# Variants of a minibinder against a TRCF domain-containing protein

The target is a TRCF domain-containing protein from Gammaproteobacteria.

Target sequence: MLREPAQNLFHITELKLEANALGIKKIDFGRHGGRILFGAKPNVDVEKIIALIQGEPKVYKMEGGDKLRVIKEMAEGEERVKTLGKILEMLV

Starting binder: DEDEELEEELEYLRELRDQYEDEDKFWELVPEKWKEIQEYPEYSKKFGKYFLKEIQISSKLNDKKLSKKKKIKLLREEIKIYRKMRKIVKAV

Backbone model:
């Protein structure tokens, strides 16, 4: 069994710093998908949000103006971390 | 009384905002029209500003501590933003 808790903690911390810099208020990922909630002071290029959705329109949707809905099976924590990493890489 | 009138105004504005969001499935239409919007730099620049403002307003409206008067002001601004974004989407 591979042991990744320390690497995941370091990587997760790095991702949280990146998300905070974009003005993301909350990341709520679960087994069947989740939401990224933008705060009142977003620091994101909206063109990149649109490009993300255009690339995978069945996975990513805008919801209520301030949420990016993620429709994806992410049963494992590693899958959730990888998905978040991809999203943040595309939004930076 | 004034509180009841404010609640009636809130309900009206929420329904109107929802109508602007739901008509033609606005948030699905945006990615479909984005390449056409980008052909007009002033349109894409203005749309980007409006989109970012919408994220900000929508996020502020999720604050359960807001007074009814503050919610009404934000909703009126949100409706104006939707109208501006829709005007650009329809122009292309």
């Amino acid at each position: 069994m591979l042991r990744e808790p320390a690497q995941n903690l370091f990587h997760i911390t790095e991702l949280k710093l990146e998300a905070n810099a974009l003005g993301i208020k909350k990341i709520d990922f679960g087994r069947h998908g989740g939401r990224i909630l933008f705060g009142a002071k977003p620091n994101v290029d909206v063109e990149k949000i649109i490009a993300l959705i255009q690339g995978e329109p069945k996975v990513y949707k805008m919801e209520g103006g301030d949420k990016l809905r993620v429709i994806k099976e992410m049963a494992e924590g590693e899958e959730r971390v990888k998905t978040l990493g991809k999203i943040l890489e595309m939004l930076v | 009384d004034e509180d009841e009138e404010l609640e009636e105004e809130l309900e009206y504005l929420r329904e109107l905002r929802d109508q602007y969001e739901d008509e033609d499935k606005f948030w699905e239409l945006v990615p479909e029209k984005w390449k056409e919007i980008q052909e007009y730099p002033e349109y894409s620049k203005k749309f980007g500003k409006y989109f970012l403002k919408e994220i900000q307003i929508s996020s502020k409206l999720n604050d359960k501590k807001l007074s009814k008067k503050k919610k009404i002001k934000l909703l009126r601004e949100e409706i104006k933003i939707y109208r501006k974004m829709r005007k650009i989407v329809k122009a292309v």

All structures and binding effects described here are predicted by computation, not measured at the bench.

## 1. Position 31

Swapping P to F at position 31 makes computed binding go down relative to the starting design, our first reference. The binder's P31, in helix 2, rests against target I53 and makes a backbone hydrogen bond to target Q54. With F31 the binder docks differently, and the ring lies against target A6.

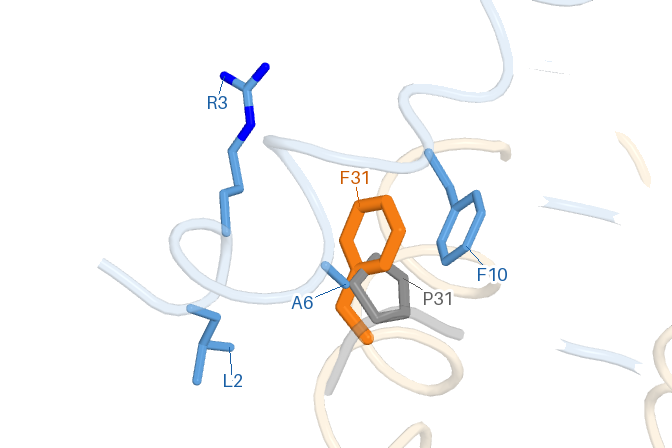
P (gray) to F (orange) at position 31, with the old binder overlaid on the new pose and target L2, R3, A6 and F10 in blue. The close-ups each come from a single predicted structure, whose polar contacts are dashed; the text counts only contacts that most of the models share.

## 2. Position 31

With P to H at position 31, predicted affinity falls sharply. No reliable docking emerges, so we can only infer that compact proline suits this spot better than a larger aromatic ring.

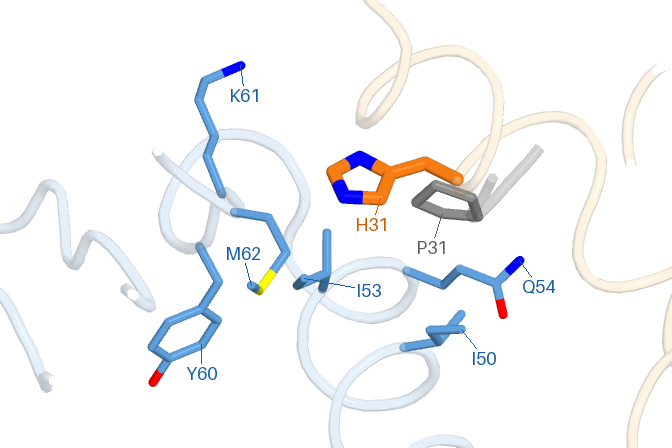
P to H at position 31, with target I50, I53, Q54 and M62.

## 3. Positions 31 and 34

Combining P to F at position 31 with W to Y at position 34 ranks far worse. F31 lies against target I50, I53 and Q54, while Y34 keeps tryptophan's packing against target E47 and I50 and hydrogen-bonds to E47. Binder W27, V30 and Q56 lose contacts, however, suggesting that the local gains disturb the wider fit.

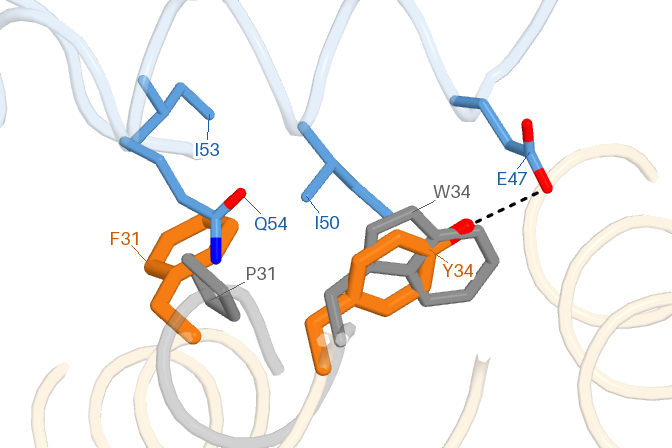
P to F at position 31 and W to Y at position 34, with target E47, I50, I53 and Q54.

## 4. Positions 34, 52 and 56

This variant swaps W to Y at position 34, L to H at position 52 and Q to E at position 56, and computed binding goes down steeply. In the reference, helix 3 sets L52 against target P42 and V46, and Q56 against target A40. The variant cannot be placed reliably, and no single swap can be blamed.

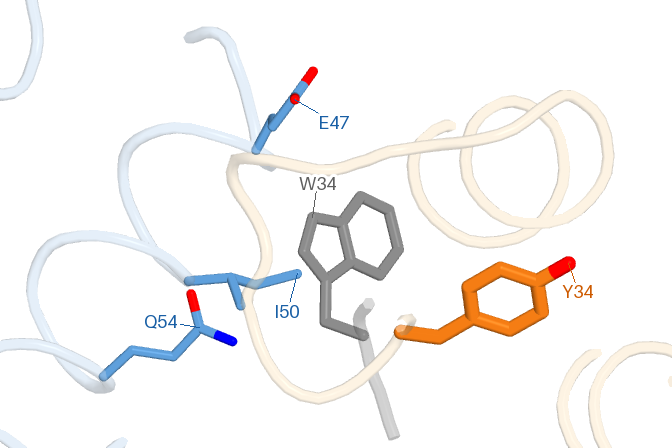
W to Y at position 34, overlaid on the reference pose beside target E47, I50 and Q54.

## 5. Position 62

Predicted affinity falls a long way with N to D at position 62. N62 in helix 3 hydrogen-bonds to target D66. Aspartate lacks the amide's donor and could repel D66 if held in the same place, but there is no dependable complex in which to check.

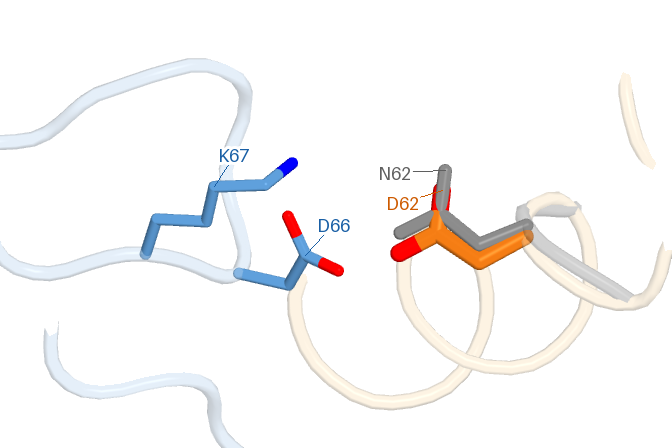
N to D at position 62, overlaid on the reference pose beside target D66 and K67.

## 6. Positions 21, 34 and 58

Together, E to F at position 21, W to Y at position 34 and S to G at position 58 rank better, and this variant becomes the reference. F21 in helix 1 makes no lasting target contact, and Y34 covers target E47 and I50 as tryptophan did. G58 gives up serine's hydrogen bonds to target G64 and D66. These contacts do not explain the gain.

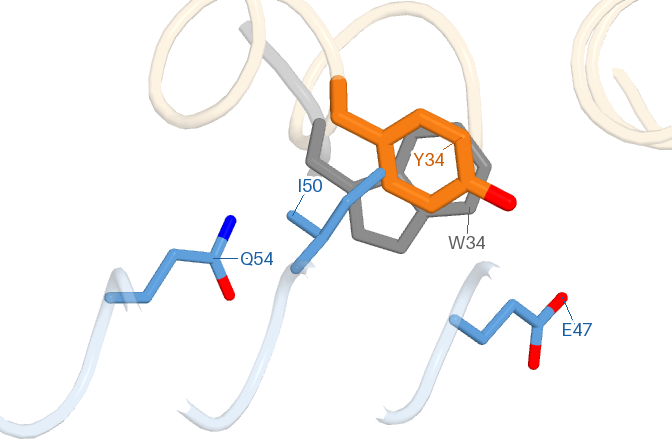
W to Y at position 34, with target E47, I50 and Q54.

## 7. Positions 44 and 52

Computed binding goes up with S to R at position 44 and L to H at position 52, and both are carried forward. Where S44 only grazed target E47, the longer, positive R44 forms a salt bridge. H52 preserves leucine's packing against target P42 and V46 and adds a hydrogen bond to the P42 backbone. Either helix 3 swap could account for the gain, which comes despite binder Q56 letting go of target A40.

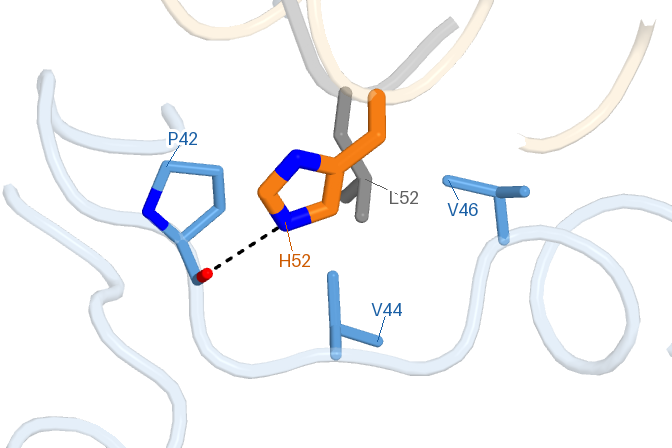
L to H at position 52, with target P42, V44 and V46.

## 8. Position 48

On swapping G to L at position 48, predicted affinity rises, giving a new reference. Glycine here in helix 3 hardly reaches target V46, whereas leucine lies against V46 and E47. It probably helps by burying nonpolar surface, and may also steady the helix. Binder R44 loses its packing against target E47 but keeps the salt bridge.

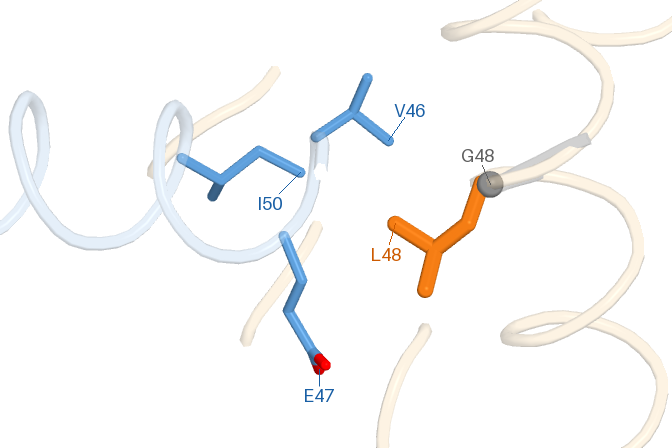
G to L at position 48, with target V46, E47 and I50.

## 9. Positions 59 and 62

The pairing of S to G at position 59 and N to D at position 62 ranks far worse. In the reference, S59 hydrogen-bonds to the backbone of target F38 and A40, and N62 to target D66. Here the binder shifts and neither new residue holds a contact, so this end of helix 3 appears to come loose.

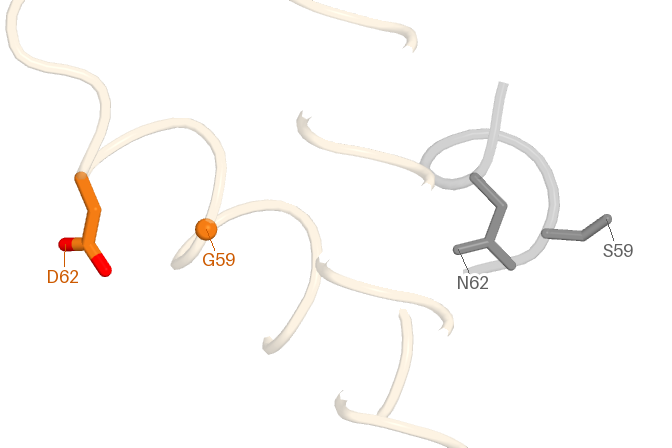
S to G at position 59 and N to D at position 62, with the old binder overlaid on the new pose and no target residue within range.

## 10. Position 31

On the current reference, P to F at position 31 makes computed binding go down. F31 keeps the backbone bond to target Q54 and extends its packing from target I53 to I50 and M62, while binder S59 loses its backbone bond to target D66. Fitting the larger ring may carry a cost elsewhere.

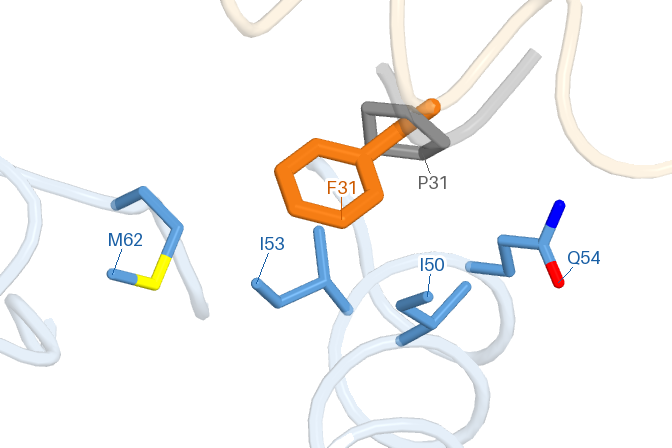
P to F at position 31, with target I50, I53, Q54 and M62.

## 11. Position 48

Swapping L to V at position 48 leaves predicted affinity about the same, so leucine stays. Valine still reaches target V46 and E47, suggesting that a smaller aliphatic side chain is enough.

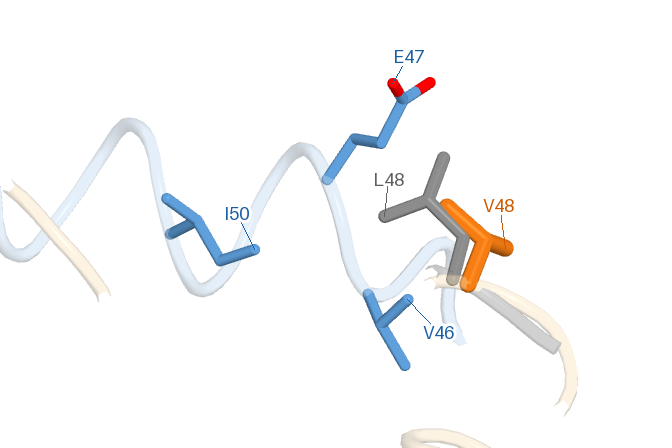
L to V at position 48, with target V46, E47 and I50.

## 12. Position 81

The variant with I to L at position 81 ranks about level and is not adopted. This is a conservative swap in helix 4, where neither residue engages the target.

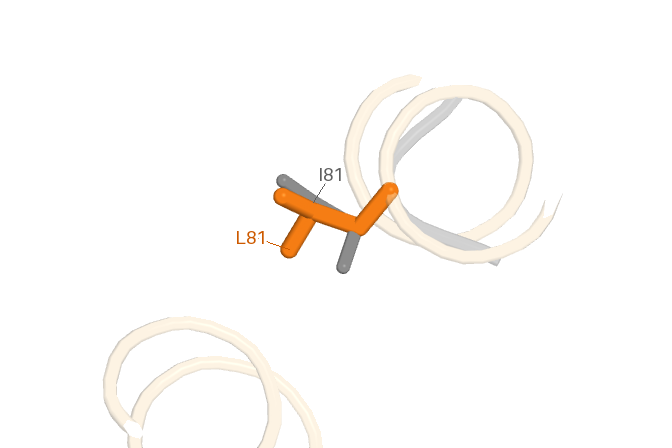
I to L at position 81, with no target residue near enough to draw.

## 13. Positions 19, 31 and 56

With Q to A at position 19, P to F at position 31 and Q to E at position 56, predicted affinity falls steeply. In the reference, Q19 has no stable target contact and Q56 leans on target P42. The variant has no trustworthy docking. F31 is a suspect given its earlier results, but the other swaps may contribute.

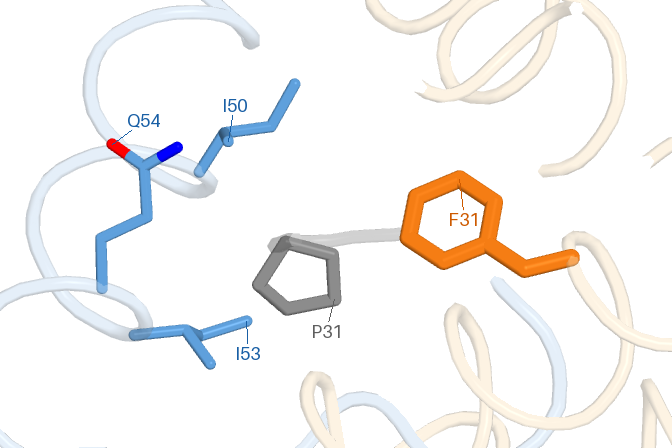
P to F at position 31, overlaid on the reference pose beside target I50, I53 and Q54.

## 14. Position 38

Computed binding holds roughly steady with Q to K at position 38, and the reference stands. Q38 in helix 2 hydrogen-bonded to target E47 in the starting design but no longer does, and lysine finds no lasting partner either.

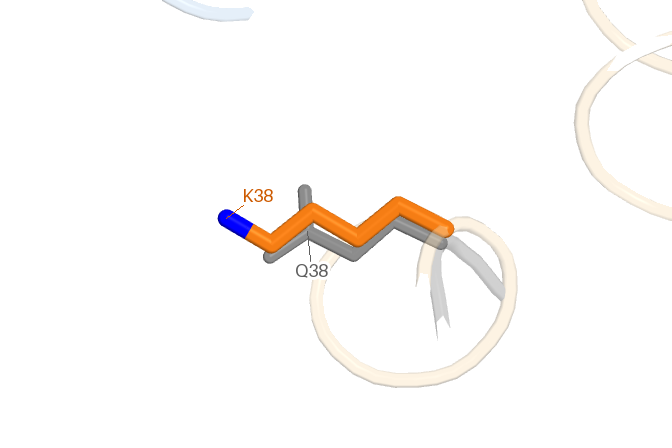
Q to K at position 38, with no target residue near enough to draw.

## 15. Positions 5 and 62

Swapping E to A at position 5 and N to D at position 62 ranks far worse. No convincing complex is predicted. Since binder E5 does not engage the target, losing the bond from N62 to target D66 seems the likelier cause.

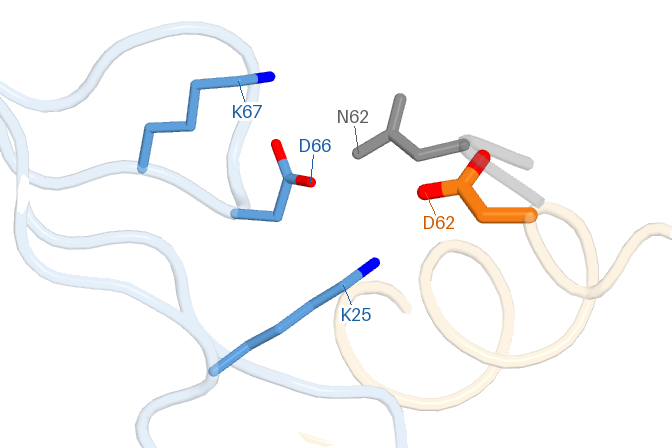
N to D at position 62, overlaid on the reference pose beside target K25, D66 and K67.

## 16. Positions 56, 59 and 81

After Q to E at position 56, S to G at position 59 and I to L at position 81, predicted affinity is essentially unchanged, and the reference stays. E56 rests on target P42 as glutamine did, and L81 remains out of contact. G59 loses serine's hydrogen bonds, and binder N62 loses its bond to target D66. That polar network appears dispensable, at least in this combination.

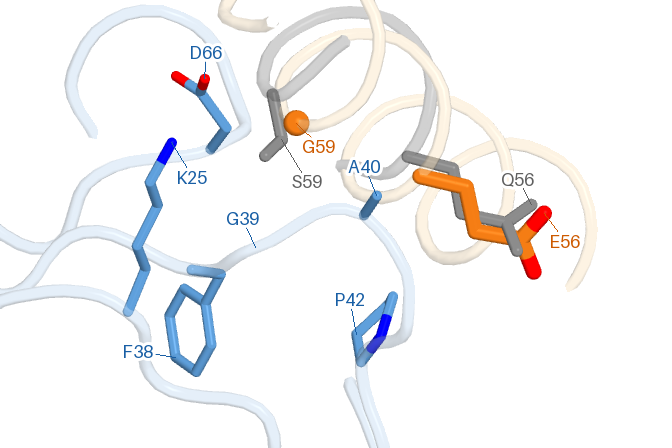
S to G at position 59 and Q to E at position 56, with target F38, G39, A40, P42 and D66.

## 17. Positions 48 and 59

With L to Y at position 48 and S to H at position 59, computed binding goes down sharply. L48 sits against target V46 and E47, and S59 lies close to the target backbone from F38 to A40. A ring could crowd either site, though without a reliable docking we cannot tell which.

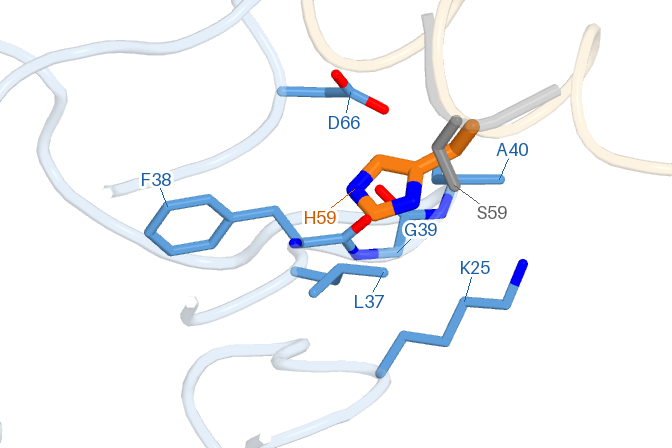
S to H at position 59, overlaid on the reference pose beside target F38, G39, A40 and D66.

## 18. Position 51

The swap of F to G at position 51 ranks far worse. From helix 3, F51 spans the hydrophobic patch of target V46, I50 and M62, whereas glycine only brushes V46. Binder W27, H52 and I55 also lose contacts, which suggests that the ring seats the surrounding interface.

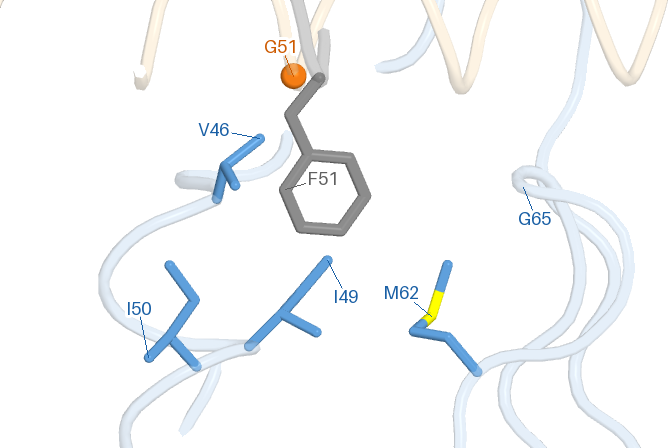
F to G at position 51, with target V46, I49, I50 and M62.

## 19. Positions 15, 59 and 62

Combining E to K at position 15, S to G at position 59 and N to D at position 62 leaves computed binding about the same, and the reference is kept. K15, like E15, has no stable target contact. G59 and D62 lose the old hydrogen bonds, with D62 now skimming target K25 and L37. The contacts do not explain why adding K15 offsets the large loss in variant 9, but the cost of D62 evidently depends on context.

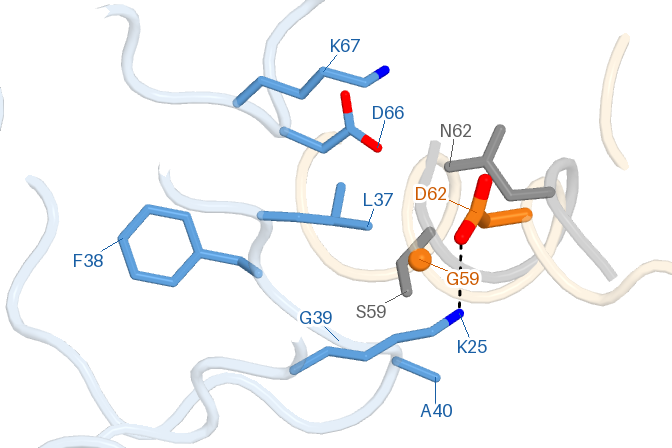
S to G at position 59 and N to D at position 62, with target K25, L37, F38, A40 and D66.

## The final design and what the target favors

The best design is variant 8, which ranks far better than the start and carries F21, Y34, R44, L48, H52 and G58.

Final binder: DEDEELEEELEYLRELRDQYFDEDKFWELVPEKYKEIQEYPEYRKKFLKYFHKEIQIGSKLNDKKLSKKKKIKLLREEIKIYRKMRKIVKAV

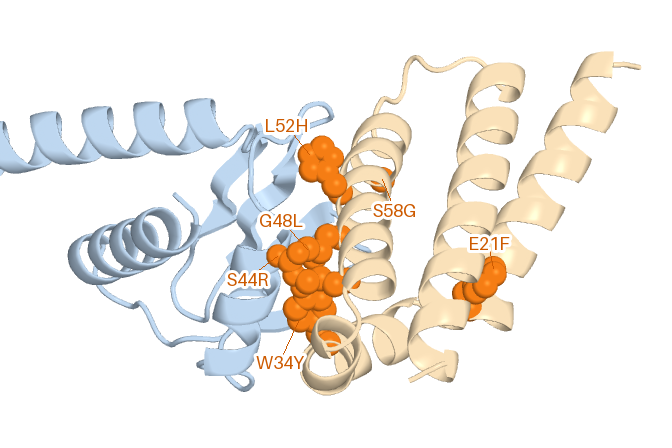
The final complex, with the target pale blue, the binder pale orange and side chains that differ from the start as orange spheres.

The predictions favor a binder whose helices 2 and 3 cover target V46, I50 and M62, with a large hydrophobic residue such as F at position 51 and an aliphatic L or V at 48. Around that core they favor R44 pairing with target E47 and H52 bonding to the target P42 backbone, though these improved the ranking only as a pair. Either W or Y at binder position 34 covers target E47 and I50, and compact proline is preferred at 31.

At the far end of helix 3, the predictions favor a small residue at binder position 59 and neutral N at 62, although their hydrogen bonds are not always needed. They argue against F or H at 31, glycine at 51, Y48 combined with H59 and, in most backgrounds, aspartate at 62 near target D66.